# Substitutions in a minibinder against a Bacillota DNA-binding protein

The target is a DNA-binding protein from Bacillota, possibly a single domain of it.

Target: MAKDLTTCQVDRQNILNNELAITELQKQTGIQGVVFEERLRFTKAMVATYFDVDERTIERYVSDNIDEISSNGYEIVKGARLKAFIKCIAEQDVPDINVGNISSRTSQIALFDFRAFLNVAMLLVESKNAKVLRQIILDIFNAISIVDEFY

Starting minibinder: MKKMKKKERKEIKRLLHISIGVNSIFLKRYFDFFDKGEFDKLKFLGLNEKSVIRFEKNIEEAIELLKQ

Predicted complex (target, then binder):
Amino acid sequence: MAKDLTTCQVDRQNILNNELAITELQKQTGIQGVVFEERLRFTKAMVATYFDVDERTIERYVSDNIDEISSNGYEIVKGARLKAFIKCIAEQDVPDINVGNISSRTSQIALFDFRAFLNVAMLLVESKNAKVLRQIILDIFNAISIVDEFY
Amino acid sequence: MKKMKKKERKEIKRLLHISIGVNSIFLKRYFDFFDKGEFDKLKFLGLNEKSVIRFEKNIEEAIELLKQ
């Protein structure tokens, strides 16, 4: 049965709740992020870069789907946690990763968990890169589902 | 004690079959994109020749463990 992740929220959430699928996707792809609070994180700039779209496009998708994307690990980080994040990225060697414009005047930043990053990939119709990632997401989820059915 | 061992062995077998399936999918996607010259997609996914060696080794290892 062919699935279209861009149109079915139930299918998206079933996959995003499958910890094995998420873990295997993270392990097997070379998709890089920033490790913060022991989790793989992405800034808005990173998400836009990965999917080859403007940051405004990411903002629009987040705004239009805020309840879903927030439930999957999108958050606004401020105060002490923001200072910790800035220190964290300064200490990490993350070449070729554009985390965006972050300065001492920055008061907040949007962070995506890997699940929220995948959630955007599932929704982002106009990105060819997101379409490629959706193919992999479906393949992994279907493989796990087939094995679970036999065991 | 025996019940725990049997249950644990069943779970390990399940995970080994998942590993084979997942690594096989990544091999297939690598060669699909490579054969079509879609190298930008391989770069986006972080897949290269070292990835292929890793996927093949993971499959071989999982098959060996299933024989035990």

Every structure and every effect on binding described here is a computed prediction, not a measurement.

## R to Q at position 14

We begin with R to Q at position 14, and predicted affinity is far higher. In the binder's first helix, arginine lies against target V147 and Y151 and forms a salt bridge with D148. Neutral glutamine keeps the packing without the bridge. Elsewhere, binder F44 and R54 gain hydrogen bonds to target Y50 and Q28, so the benefit may come from a resettled interface. This variant becomes the incumbent.

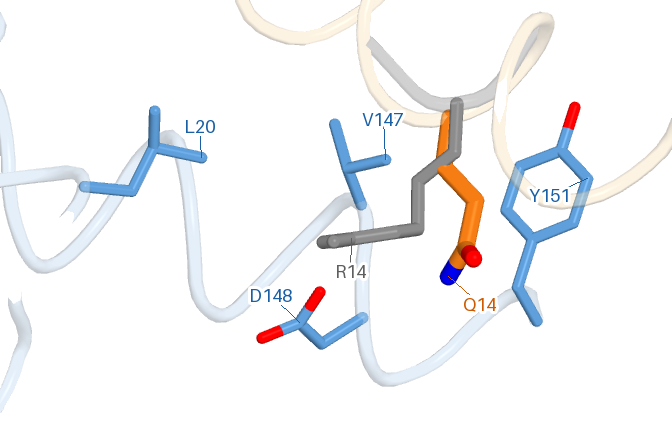
R to Q at position 14, with the old side chain gray, the new one orange, and target L20, V147, D148 and Y151 blue. Only one of the repeated predictions is pictured each time, with dashes for its possible hydrogen bonds; some don't hold up in repeat predictions, and the text doesn't count them.

## G to A at position 46

With G to A at position 46, the design scores far below the incumbent. This loop glycine only grazes target G30, yet alanine leaves no reliable docking arrangement. Perhaps the loop needs glycine's backbone freedom, or lacks room for a methyl group. We keep glycine.

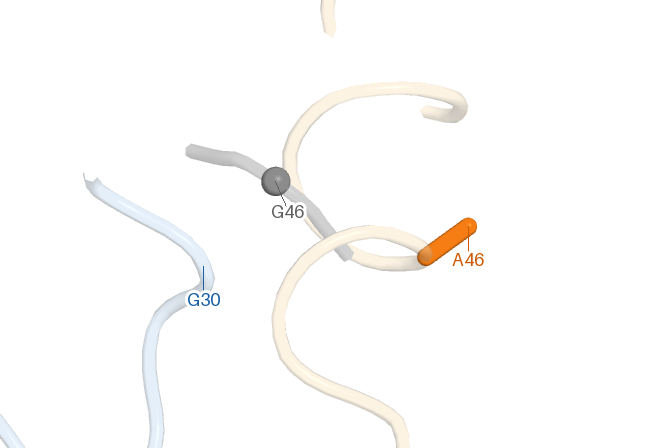
G to A at position 46 near target G30, overlaid on the incumbent's pose.

## L to R at position 47

Next door, L to R at position 47 is predicted to bind much worse. The loop leucine brushes target Q28 and T29, and with arginine the binder's placement becomes uncertain. Such light contact hardly explains the drop, though a long, charged side chain might disturb the loop. Leucine stays.

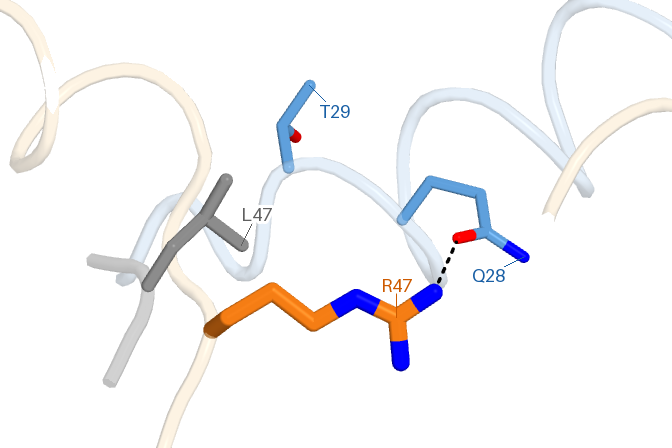
L to R at position 47, beside target Q28 and T29.

## V to D at position 22

For V to D at position 22, predicted affinity falls sharply. Valine, in the first helix, rests against target E24 and I140, whereas the aspartate variant has no convincing pose. A carboxylate is probably unwelcome between an acidic residue and a hydrophobic one. The incumbent stands.

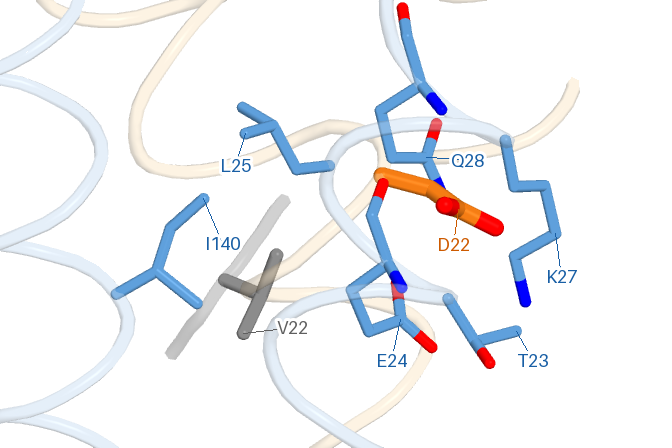
V to D at position 22 near target E24, Q28 and I140, overlaid on the incumbent's pose.

## F to Y at position 33

F to Y at position 33 is predicted to bind worse. Phenylalanine, also in the first helix, presses against target V132, while tyrosine only skims V132 and Q135. The added hydroxyl seems to loosen a nonpolar contact, and we retain phenylalanine.

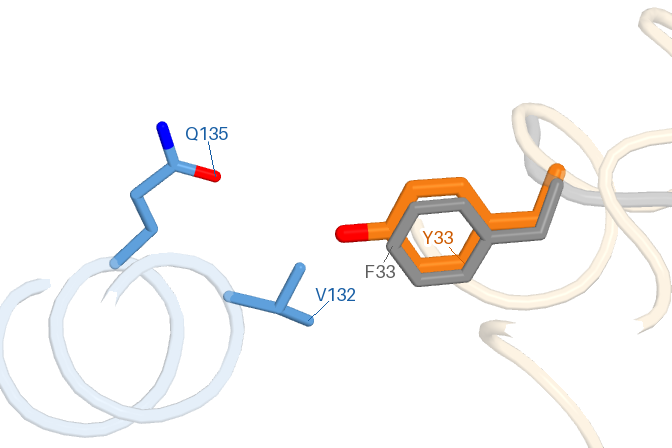
F to Y at position 33, with target V132 and Q135.

## L to E at position 45

In the second helix, L to E at position 45 scores far below the incumbent. Leucine sits against target V132 and I136, and its backbone hydrogen-bonds to that of target G30. Glutamate yields no dependable complex, plausibly because burying a charge here is costly. We discard it.

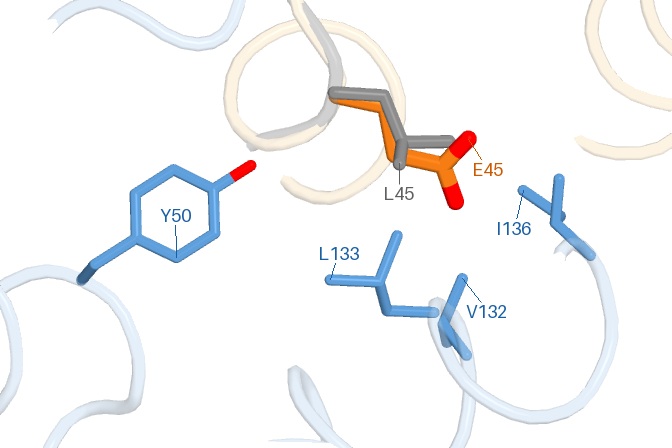
L to E at position 45 among target Y50, V132, L133 and I136, overlaid on the incumbent's pose.

## K to V at position 10

K to V at position 10 leaves predicted affinity about the same. Early in the first helix, lysine leans on target Y151, while the shorter valine makes no lasting contact. Binder F44 also loses its Y50 hydrogen bond and V132 contact on the target. These interactions appear dispensable, but without a gain the incumbent stays.

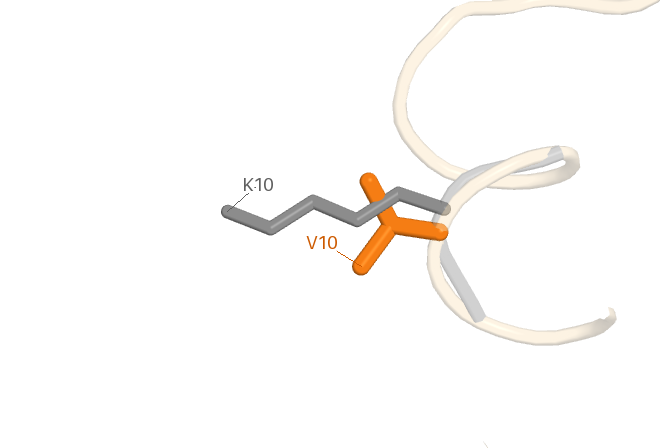
K to V at position 10, with the old binder overlaid on the new pose.

## K to V at position 13

One turn along, K to V at position 13 scores level with the incumbent. Lysine just reaches target Y151, and valine has no stable partner. Binder H17 loses its hydrogen bond to target Y151, while binder N23 gains one to target E24, among other shifts that may cancel out. We keep lysine.

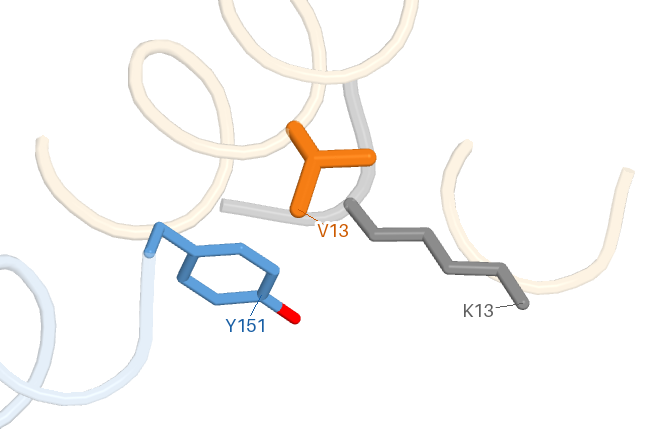
K to V at position 13, near target Y151.

## I to V at position 18

The I to V substitution at position 18 is predicted to bind about as well. Both side chains reach from the first helix to target L20, I144 and V147. This hydrophobic patch apparently tolerates one less carbon, and isoleucine remains.

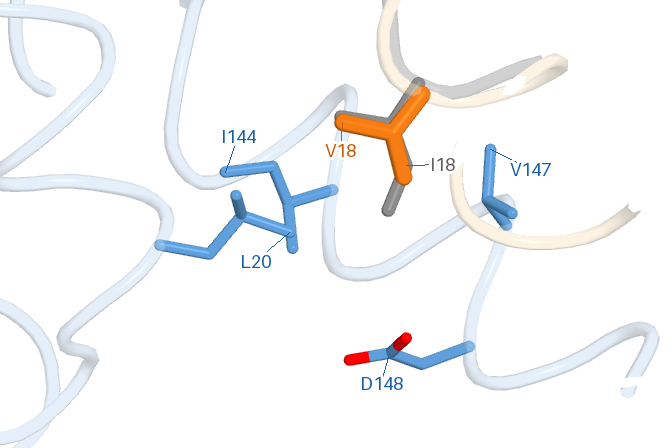
I to V at position 18, with target L20, I144, V147 and D148.

## V to N at position 22

With V to N at position 22, predicted affinity is much lower. Asparagine touches target E24 and I140 just as valine does, so the contacts alone do not explain it. Since both aspartate and this neutral amide fare badly, the likely issue is polarity beside I140, and not merely charge. Valine stays.

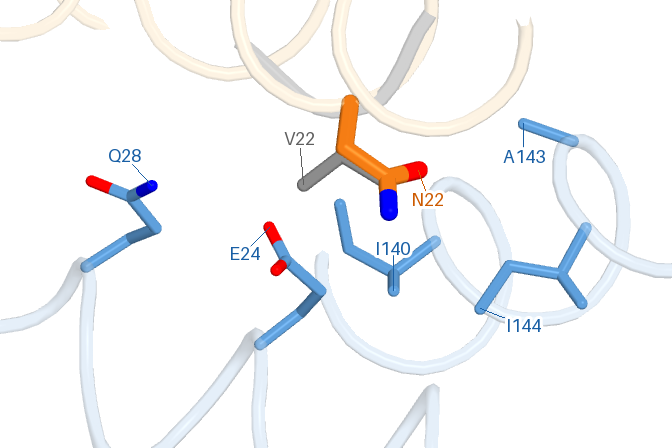
V to N at position 22, with target E24, Q28, I140, A143 and I144.

## L to N at position 45

L to N at position 45 is predicted to bind far worse. Where leucine covers target V132 and I136, asparagine gives no trustworthy arrangement. As with glutamate, a polar group seems a poor substitute on this hydrophobic surface, and the incumbent holds.

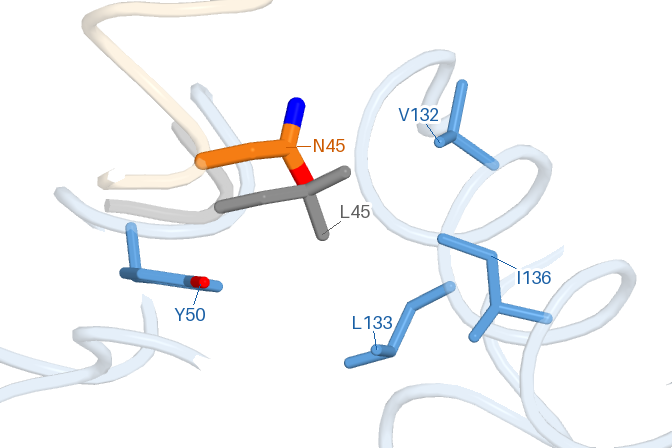
L to N at position 45 among target Y50, V132, L133 and I136, overlaid on the incumbent's pose.

## L to F at position 45

The design with L to F at position 45 scores far below the incumbent. Phenylalanine preserves leucine's contacts and adds target L133. However, neighbouring binder F44 loses target L133 and V132, along with its hydrogen bond to Y50. The larger ring may crowd its neighbour, so we keep leucine.

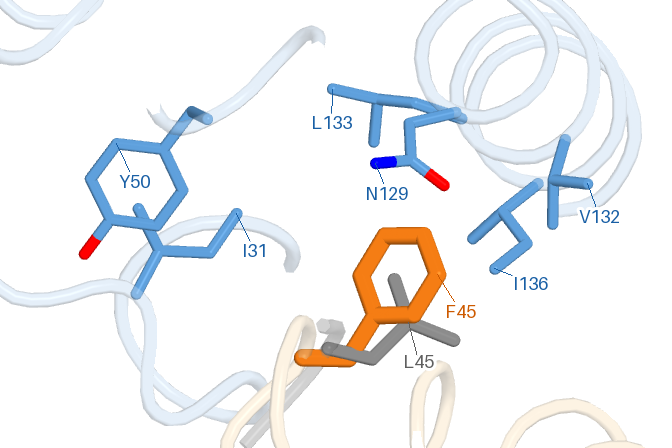
L to F at position 45, with target I31, Y50, V132, L133 and I136.

## L to M at position 45

Predicted affinity also drops steeply for L to M at position 45, and we set it aside. Methionine keeps the backbone bond and target I136, but trades target V132 for T29 and L133. Binder F44 comes away from target F51 and L133. Together, the substitutions here suggest that the site needs leucine's shape as well as its hydrophobicity.

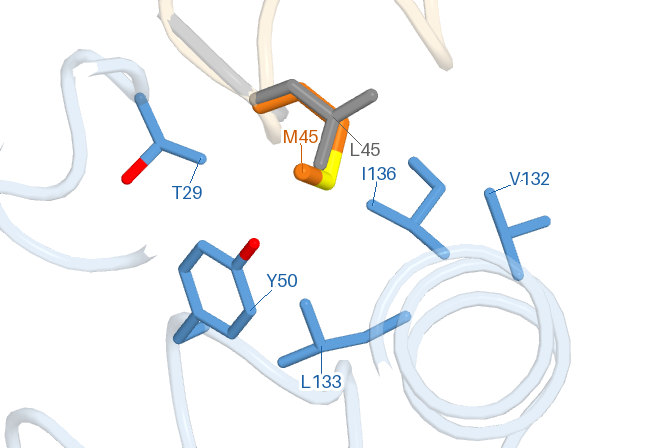
L to M at position 45, with target T29, Y50, V132, L133 and I136.

## K to Q at position 10

K to Q at position 10 scores about even with the incumbent. Like valine, glutamine gives up lysine's contact with target Y151. Binder Q14 loses Y151 too, and binder I18 shifts from target V147 toward A21 and E24. Position 10 seems to contribute little, and lysine stays.

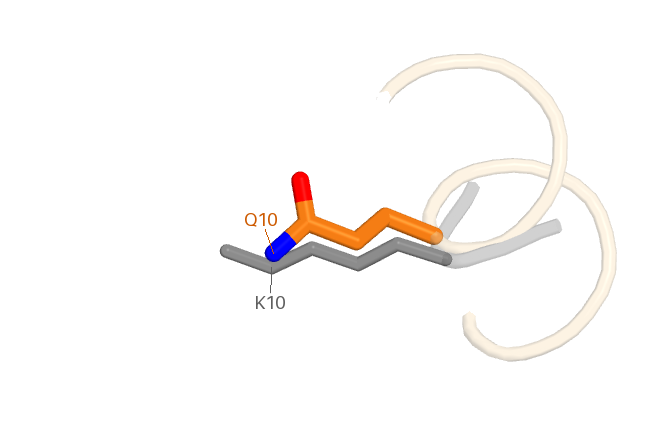
K to Q at position 10, with the old binder overlaid on the new pose.

## K to L at position 41

This step, K to L at position 41, is predicted to bind better. In the second helix, lysine contacts only target V132, while leucine also reaches K128 and N129. Binder E38 gains a salt bridge with target K128, although binder F44 loses target V132 and its Y50 hydrogen bond. Broader packing and the removal of a positive charge near K128 probably both help. This is the new incumbent.

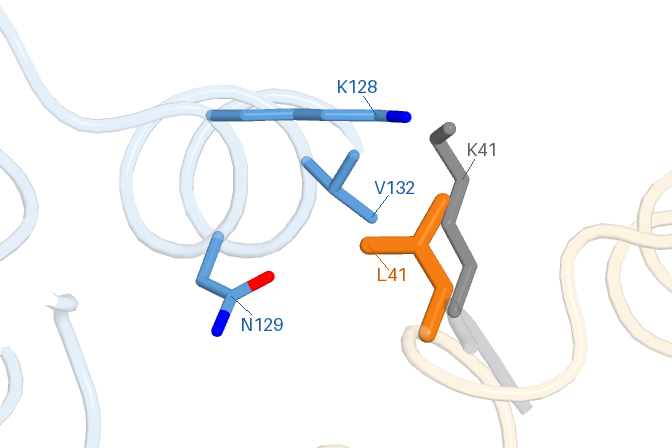
K to L at position 41, with target K128, N129 and V132.

## R to K at position 29

For R to K at position 29, predicted affinity is essentially unchanged. From the first helix, arginine lies against target I136 and forms a salt bridge with D139. Lysine keeps only the packing, suggesting that the bridge adds little. We retain arginine.

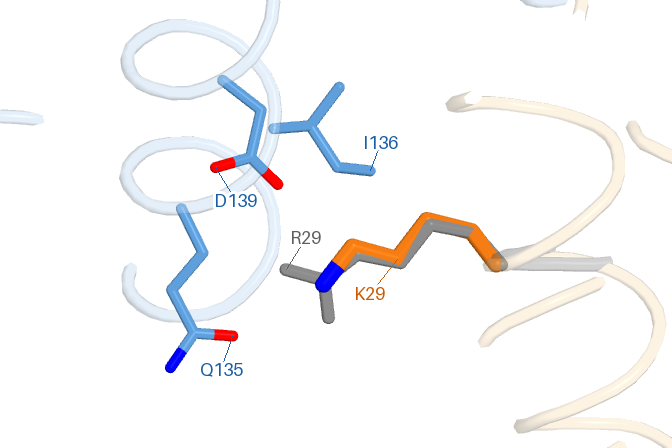
R to K at position 29, with target Q135, I136 and D139.

## S to T at position 24

S to T at position 24 is predicted to bind much like the incumbent. At this first-helix position, neither side chain consistently touches the target, so the extra methyl presumably has little to affect. Serine stays.

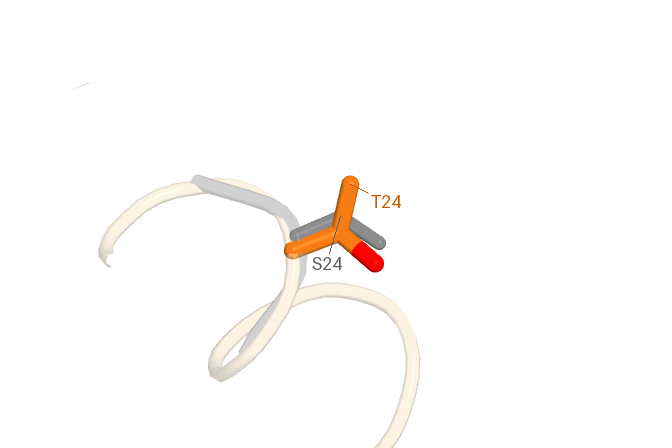
S to T at position 24 of the binder.

## What the target asks of a binder

The best design carries R to Q at position 14 and K to L at position 41. It is predicted to bind far better than the starting design, with a confidently modelled interface.

Final minibinder: MKKMKKKERKEIKQLLHISIGVNSIFLKRYFDFFDKGEFDLLKFLGLNEKSVIRFEKNIEEAIELLKQ

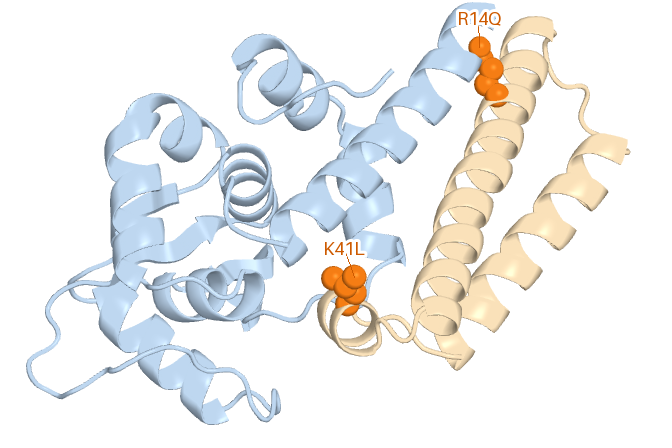
The whole final complex, with the target pale blue, the binder pale orange, and side chains that differ from the start as orange spheres.

The predictions favor nonpolar side chains along the target's hydrophobic surface. In the binder's first helix, that means isoleucine or valine at 18 against target L20, I144 and V147, valine at 22 against I140, and phenylalanine at 33 against V132. Binder I25, F26 and F44 also carry the modelled interface, though they remain untested.

In the second helix, the predictions favor leucine at 41, beside target K128, and specifically leucine at 45, against target I136. The following loop does best with its original G46 and L47. Neutral glutamine is preferred to arginine at binder position 14, even at the cost of a salt bridge, while positions 10, 13, 24 and 29 tolerate the substitutions tried.

The predictions argue against polar side chains at binder positions 22 and 45, phenylalanine or methionine at 45, tyrosine at 33, alanine at 46 and arginine at 47.